A valine near the end of one target helix sits where the antibody's heavy and light chains meet, with side chains from both closing around it. The target is a TPR-region domain-containing protein from a flatworm (Platyhelminthes), possibly a single domain of it, and the binder is an Fv.

Target sequence: MGRFTIAAKHHMTIAEIYETVLGDMNEAVRHYEQAADYYKGEESNSSAMKCQLMVAQLSAQAGQYDKAAHIFEEAGNYAMDNKLLKYGAKDHFFKATICHFCVDIINGQKALQSYMEAFPMFADSRECALMKKLSEALEQENVEAFTSAVQDYDTITRLDPWITSLLLKLKKTMADEEDIT

Starting Fv: VH: DVQLQESGPSLVKPSQTLSLTCSVTGDSVSRLSWSWIRKFPGNRLEYMGYVSFTLRLQYNPSLKSRISITRDTSKNQYYLDLNSVTTEDTATYYCANAAGDYWGQGTLVTVSA VL: DIVLTQSPATLSVTPGNSVSLSCRASQSVDKFLHWYQQKSHESPRLLIKYASERVSGIPSRFRGRGRGTRFRLSINSVETEDFGMYFCQQIYSPNLTFGGGTKLEIK

Predicted starting complex, target first:
């Protein structure tokens, strides 16, 4: 029983070294995944989830948006049915939605609608309202509307830097089409 | 091809804030983790802290209440702020990537009245 | 906090002879130990990463070994350009630390 926890903590330590000092995203993800597997073997679901959320964040930063979206979606689905965790579910669905939009606009719009139907607390959230505004801005290729919506949200609720980085990448998909030829 | 260069004051008065800039060329500051190291008289190296490429911060506990490391992607720079300096903060300050592959040439900062 | 103890503090050697420098960690750092060289008025230069992996461009006379708490840096047939300070650094703990250094000087 304790052997899996020891192995999980070892892989967590290695993953953090790769994420921070060594700056190796792929190795960090690999070790967080190993830690999650060992925590699941100990039935330590809270610790396993923490590792998986790190995998999702790092995968998104590495451009693996589909992988990240599914992990955040699973976290949201798990959390929304848990009385102690349900208030965190909207944040997981928010992150999943952003990742789906980074795949493509249609995928993001389908995900947004699905999450609104699955979890009314998300549908009523400021996060969902932001994603609706961003969806509309992307459809209209309206860079100013996109920027204003993000700034308005960030003024009240500060966005994590890695989320801001993803939103900037998404905004760039509208601006980069100025003229390639 | 990555090159680092420290810039900032060479003389700071006690109780002031020491502010240094590291300018990065040859790669994006967002791709790597970045650190500050200092060398005291007597050849002792002290790791001050880093900002990771995922924007996690780690500070030497002896400096924790006084140190700040920040990054600016648009200028391709990162920064050191060290508050409330004393003469014991006199050292040569280096910027480096956290993995230790790339170092600036170092800048001597003297803390004196 | 992981304390790195380097010995000897000073090592005097005639060029052409071989030397071995020691770094001992207060607790295991696995393979996550680096070796640096620093000559007068220069920045530290990474020689060995992960205890034993020579950085590209470092002469084969430099060899690192060890794992856990005990590490050594060997320099076979010391050249005049090798004199200076040598530091070990652990990157296992988030609070990265350096050893106190070994001064390699001409005998």
């Amino acid at each position: 029983m304790g052997r899996f926890t020891i192995a999980a903590k070892h892989h967590m330590t290695i993953a953090e070294i790769y994420e921070t000092v060594l700056g190796d995203m792929n190795e960090a993800v690999r070790h967080y995944e190993q830690a999650a597997d060992y925590y699941k073997g100990e039935e330590s679901n809270s610790s396993a989830m923490k590792c998986q959320l790190m995998v999702a964040q790092l995968s998104a930063q590495a451009g693996q948006y589909d992988k990240a979206a599914h992990i955040f979606e699973e976290a949201g689905n798990y959390a929304m049915d848990n009385k102690l965790l349900k208030y965190g579910a909207k944040d997981h669905f928010f992150k999943a939605t952003i990742c789906h939009f980074c795949v493509d606009i249609i995928n993001g719009q389908k995900a947004l609608q699905s999450y609104m139907e699955a979890f009314p607390m998300f549908a009523d959230s400021r996060e969902c309202a932001l994603m609706k505004k961003l969806s509309e801005a992307l459809e209209q290729e309206n860079v100013e509307a996109f920027t204003s919506a993000v700034q308005d949200y960030d003024t009240i609720t500060r966005l994590d830097p890695w989320i801001t980085s993803l939103l900037l990448k998404l905004k760039k998909t509208m601006a980069d089409e100025e003229d390639i030829t | 091809d990555v090159q680092l260069q420290e810039s900032g004051p060479s003389l700071v008065k006690p109780s002031q804030t020491l502010s240094l800039t590291c300018s990065v060329t040859g790669d994006s500051v967002s791709r790597l983790s970045w650190s500050w190291i200092r060398k005291f008289p007597g050849n002792r190296l002290e790791y001050m802290g880093y900002v990771s490429f995922t924007l996690r911060l780690q500070y030497n506990p002896s400096l924790k209440s006084r140190i700040s490391i920040t990054r600016d992607t648009s200028k391709n720079q990162y920064y050191l702020d060290l508050n409330s300096v004393t003469t014991e903060d006199t050292a040569t300050y280096y910027c480096a990537n956290a993995a230790g592959d790339y170092w600036g040439q170092g800048t001597l900062v003297t803390v004196s009245a | 906090d992981i304390v790195l103890t380097q010995s000897p503090a000073t090592l005097s050697v005639t060029p052409g002879n071989s030397v071995s420098l020691s770094c001992r960690a207060s607790q295991s750092v696995d393979k996550f130990l680096h070796w640096y060289q620093q000559k007068s008025h220069e920045s530290p230069r990474l020689l060995i990463k992960y205890a034993s992996e020579r950085v590209s461009g470092i002469p084969s006379r430099f060899r690192g070994r060890g794992r856990g708490t005990r590490f050594r840096l060997s320099i076979n047939s010391v050249e005049t350009e090798d004199f200076g300070m040598y530091f070990c650094q652990q990157i296992y703990s988030p609070n990265l630390t350096f050893g106190g250094g070994t001064k390699l000087e001409i005998k």

All structures and binding effects here are computed, and none is measured. Numbering is sequential along each chain. Binder residues are marked heavy or light, and the rest, including that valine, V21, are the target's. Each variant is built on and compared with the template, the best design so far.

## Heavy Y50R/light F32L

Heavy Y50, in CDR-H2, hydrogen-bonds to T20 and lies against T20 and V21, while light F32, in CDR-L1, covers I14 and I17. The variant is predicted to lower affinity sharply. It has no reliable docked structure. Losing aromatic cover on both chains is a plausible cause, but the blame cannot be divided.

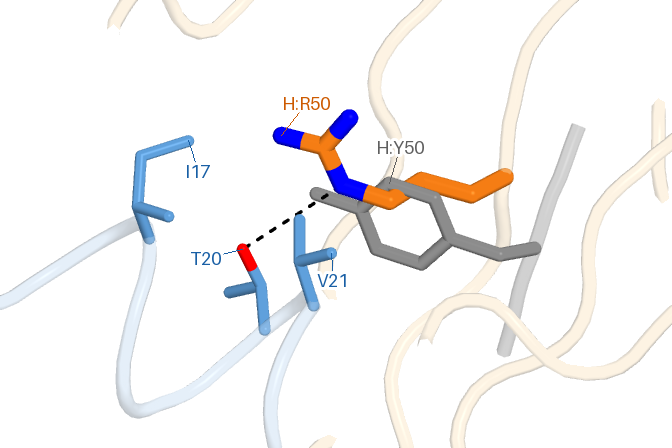
Heavy Y50R near target I17, T20 and V21, with the old side chain gray, the new one orange and target residues blue. The close-ups each come from a single predicted structure, whose polar contacts are dashed; only those that persist from model to model count as bonds in the text.

## Light D30E

Light D30, in CDR-L1, makes no lasting contact with the target. With glutamate here, the binder is predicted to perform like the template, which stays. The longer side chain hydrogen-bonds to H10, but such a peripheral bond may barely repay the cost of displacing water.

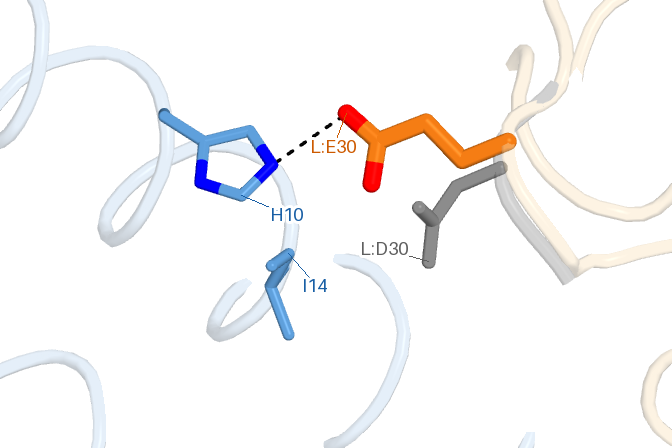
Light D30E with target H10 and I14.

## Heavy Y50L/R56I

These replacements take away the heavy Y50 contacts with T20 and V21 and the CDR-H2 arginine that touches T20 and forms a salt bridge with E19. Versus the template, the pair is expected to bind worse. Its placement is uncertain. Neither aliphatic side chain can hydrogen-bond, so either could leave a polar partner unsatisfied.

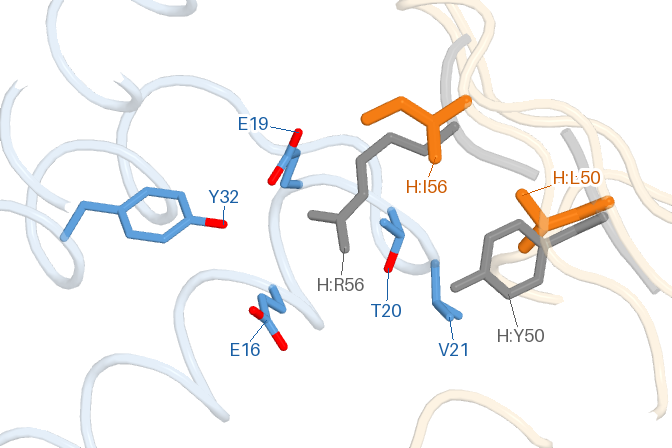
Heavy Y50L/R56I laid onto the earlier design's pose, with target E16, E19, T20, V21 and Y32.

## Heavy T54V

Heavy T54, in CDR-H2, only grazes E19, L58 and Q61. Valine here should make binding much weaker, the model says. No convincing complex emerges, and such faint contacts hardly explain why. Valine keeps threonine's shape but lacks its hydroxyl, which may matter beside the E19 carboxylate.

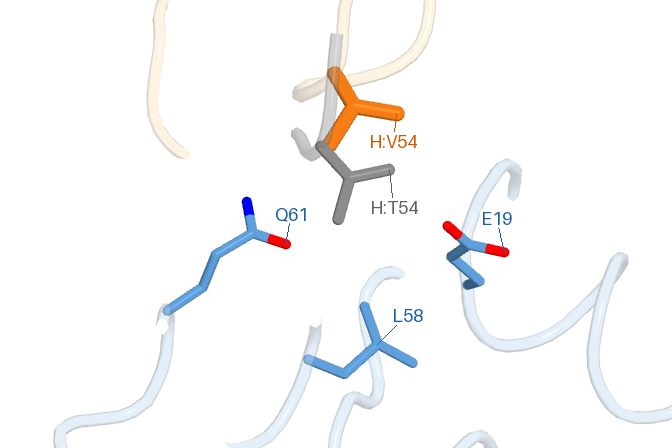
Heavy T54V with target E19, L58 and Q61.

## Light Y92E

Light Y92, in CDR-L3, rests on T13. The computed binding call for glutamate is a large loss. The docking is unreliable, but I suspect a carboxylate is a poor substitute for a ring covering the helix, especially with acidic E16 a turn away.

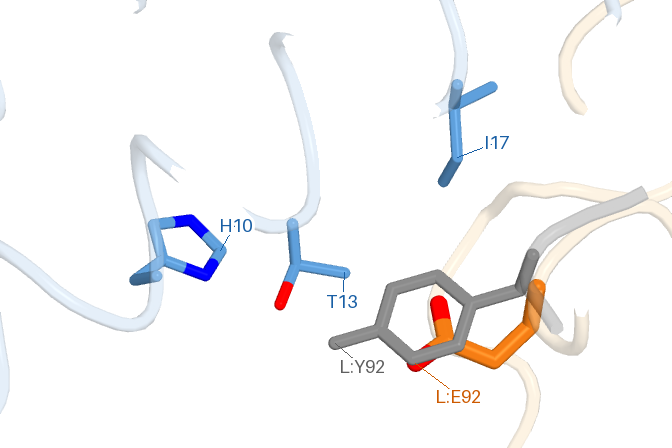
Light Y92E with target H10, T13 and I17.

## Light Y50D

Light Y50, in CDR-L2, leans on L22. Replacing it with aspartate is predicted to improve binding, and this variant becomes the template. Light D50 only brushes L22, so the contacts do not account for the gain. Perhaps the bulky ring hinders the seating of its neighbours.

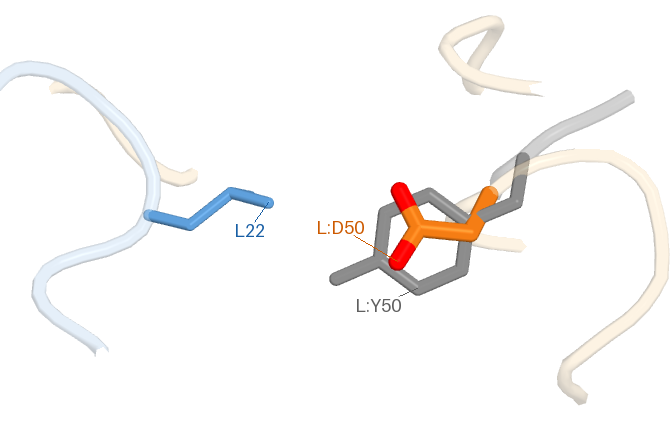
Light Y50D with target L22.

## Heavy S33Y/light I91L

Heavy S33, in CDR-H1, hydrogen-bonds to the T20 backbone, and light I91, in CDR-L3, fits against I17, V21 and L22. The variant is predicted to reduce affinity greatly. It finds no dependable binding mode. Tyrosine may be too large so near the target backbone, or leucine's different branching may spoil the fit.

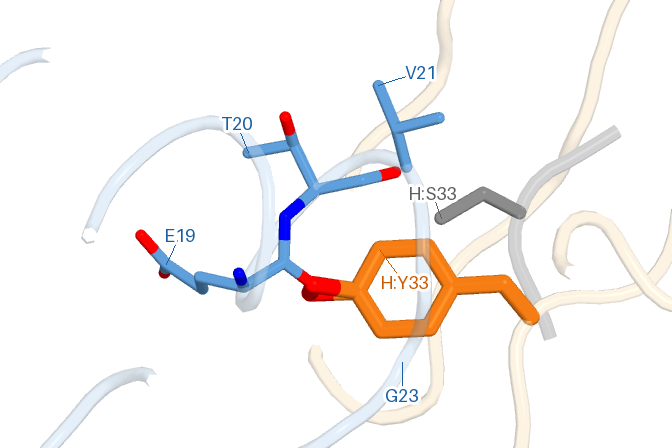
Heavy S33Y with target E19, T20, V21 and G23.

## Heavy R56Q

In this template, heavy R56 forms salt bridges with both E16 and E19 and lies against T20. With glutamine, the modelled binder falls far short of the template. Its orientation is unresolved. Glutamine is polar but shorter and neutral, which suggests that these glutamates need arginine's charge and reach.

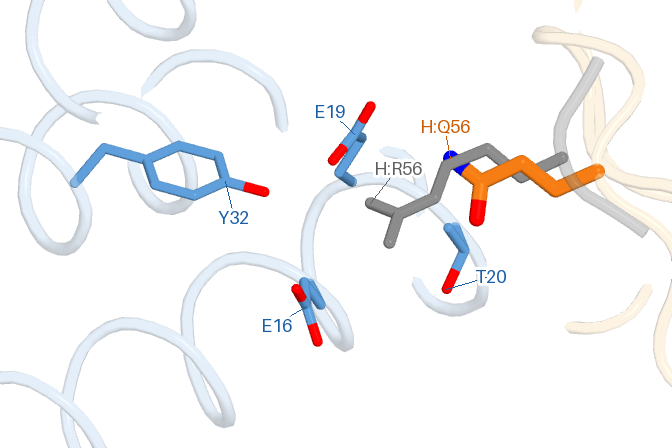
Heavy R56Q with target E16, E19, T20 and Y32.

## Light F32Y/Y92E

Light F32 now spans I14, I17 and Y18, and light Y92 covers T13 and I17. Versus the template, the pair is predicted to bind far worse. Again the complex is poorly defined. Light Y92E did similar damage alone on the starting design, so we learn little about the added hydroxyl at light 32.

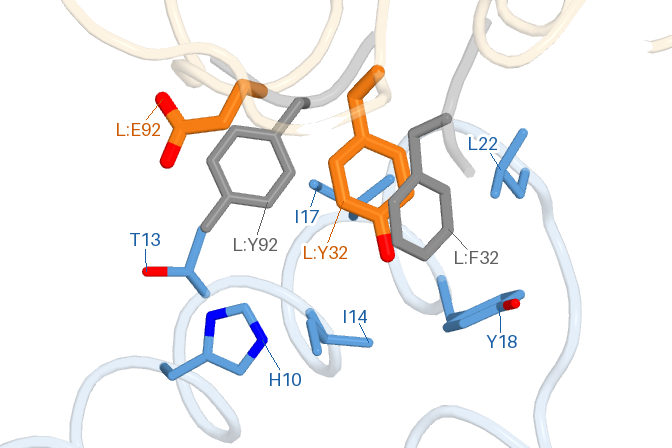
Light F32Y/Y92E with target H10, T13, I14, I17, Y18 and L22.

## Light I91K

Light I91 nestles among I17, V21 and L22. Putting lysine here is expected to weaken binding. It still touches V21 but loses I17 and L22. A flexible, charged side chain probably fills this greasy patch poorly and pays to shed its water.

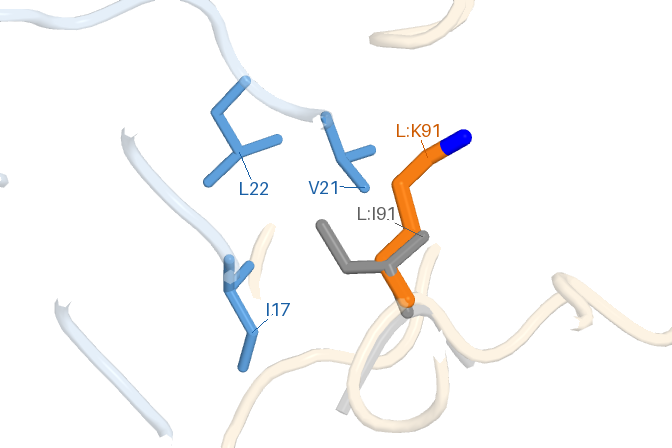
Light I91K with target I17, V21 and L22.

## Heavy L55F

Heavy L55, in CDR-H2, reaches P161 on a separate target helix. The computed call for phenylalanine is a gain, and it joins light D50 in the template. The ring keeps P161 and adds W162, while heavy F53 picks up packing on L58 and a backbone hydrogen bond to Q61. Proline and tryptophan both suit an aromatic partner, and the extra anchorage may settle the whole loop.

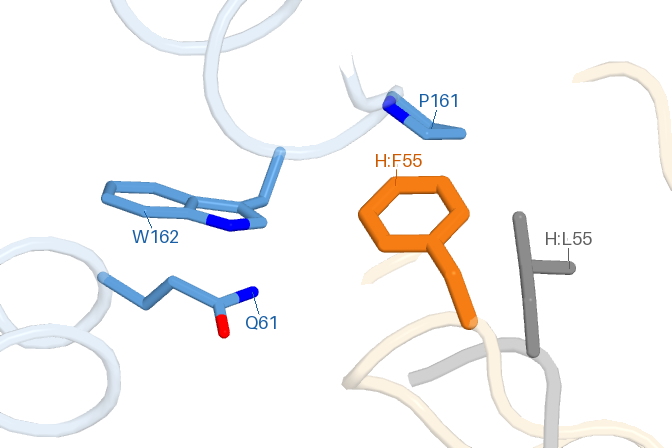
Heavy L55F with target Q61, P161 and W162.

## Heavy F53I/light L96A

Heavy F53 lies across E19, G23, M25 and L58, with its backbone bonded to Q61, and light L96, in CDR-L3, meets V21. Together the replacements are predicted to impair binding severely. Heavy I53 retains G23, M25 and the backbone bond but loses E19 and L58, and light A96 no longer holds V21. Either smaller side chain could leave a costly gap.

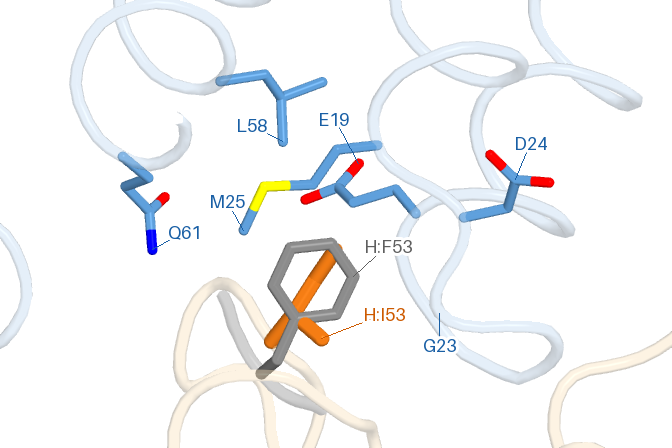
Heavy F53I with target E19, G23, D24, M25, L58 and Q61.

## Light D30E/D50L

Light D30 is at the very edge of contact with H10, as light D50 is with Y18 and L22. This variant is predicted to enhance affinity and becomes the template. Light E30 hydrogen-bonds to H10 and rests against it, while light L50 packs on L22, plausibly supplying nonpolar contact without tyrosine's bulk. The earlier neutral result for light D30E points toward the leucine, but neither replacement is tested alone on this template.

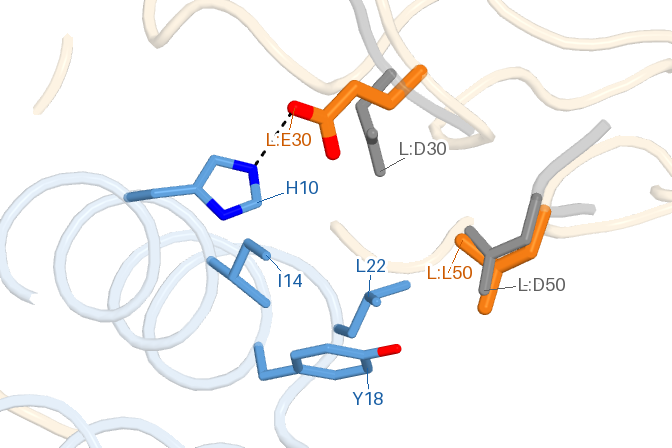
Light D30E/D50L with target H10, I14, Y18 and L22.

## Light L96F

Light L96 sits against V21, close to the heavy chain. With phenylalanine, the binder is predicted to underperform the template by a wide margin. The ring still touches V21, but heavy Y50 loses that valine and heavy F53 loses G23 and L58. The added bulk probably pushes CDR-H2 out of position.

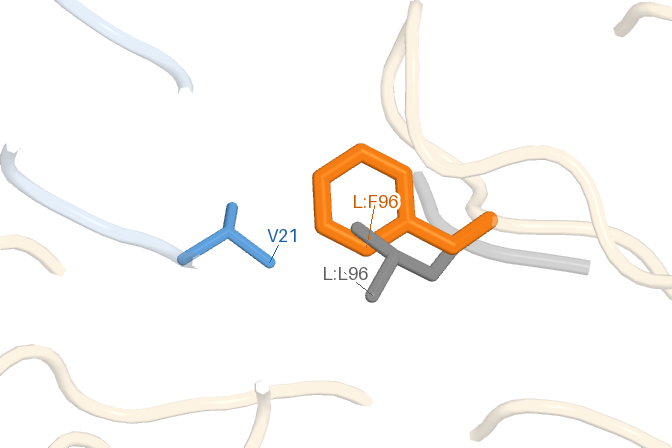
Light L96F with target V21.

## What the target wants

The best design carries heavy L55F and light D30E/Y50L. It is predicted to bind far better than the start, with a confidently modelled interface.

Final Fv: VH: DVQLQESGPSLVKPSQTLSLTCSVTGDSVSRLSWSWIRKFPGNRLEYMGYVSFTFRLQYNPSLKSRISITRDTSKNQYYLDLNSVTTEDTATYYCANAAGDYWGQGTLVTVSA VL: DIVLTQSPATLSVTPGNSVSLSCRASQSVEKFLHWYQQKSHESPRLLIKLASERVSGIPSRFRGRGRGTRFRLSINSVETEDFGMYFCQQIYSPNLTFGGGTKLEIK

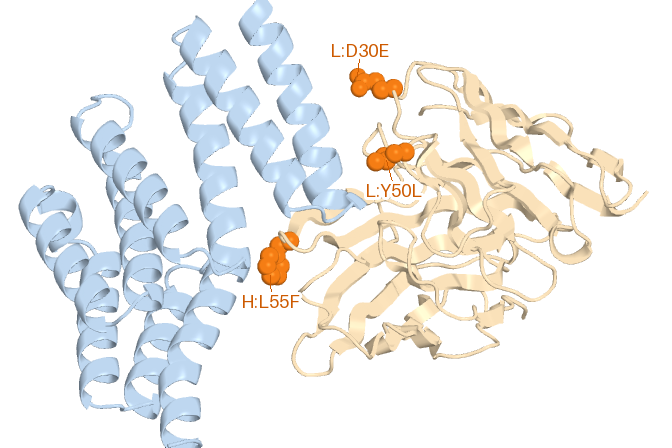
The whole final complex, target pale blue and binder pale orange, with side chains that differ from the start as orange spheres.

The predictions favor a closely fitted nonpolar surface around I17, V21 and L22, with isoleucine at light 91 and leucine at light 96 and 50. Heavy A98 and A99 complete it, the latter bonding backbone to backbone with V21. Aromatics suit the flanks: heavy F55 on P161 and W162, and light Y92 on T13 and I17. Heavy Y50, heavy F53 and light F32 also look worth keeping, though they are only ever replaced in pairs with other changes.

The polar side of the helix favors heavy R56 for charge and heavy T54 for its hydroxyl, both bonding to E19 in the final model, with heavy S33 and Y50 satisfying T20. Light E30 on H10 is compatible, but of uncertain value.

The predictions argue against lysine at light 91, glutamate at light 92, a ring at light 96, and losing the heavy 56 charge or heavy 54 hydroxyl. The modelled gains come from the rim, with the side chains around V21 left intact.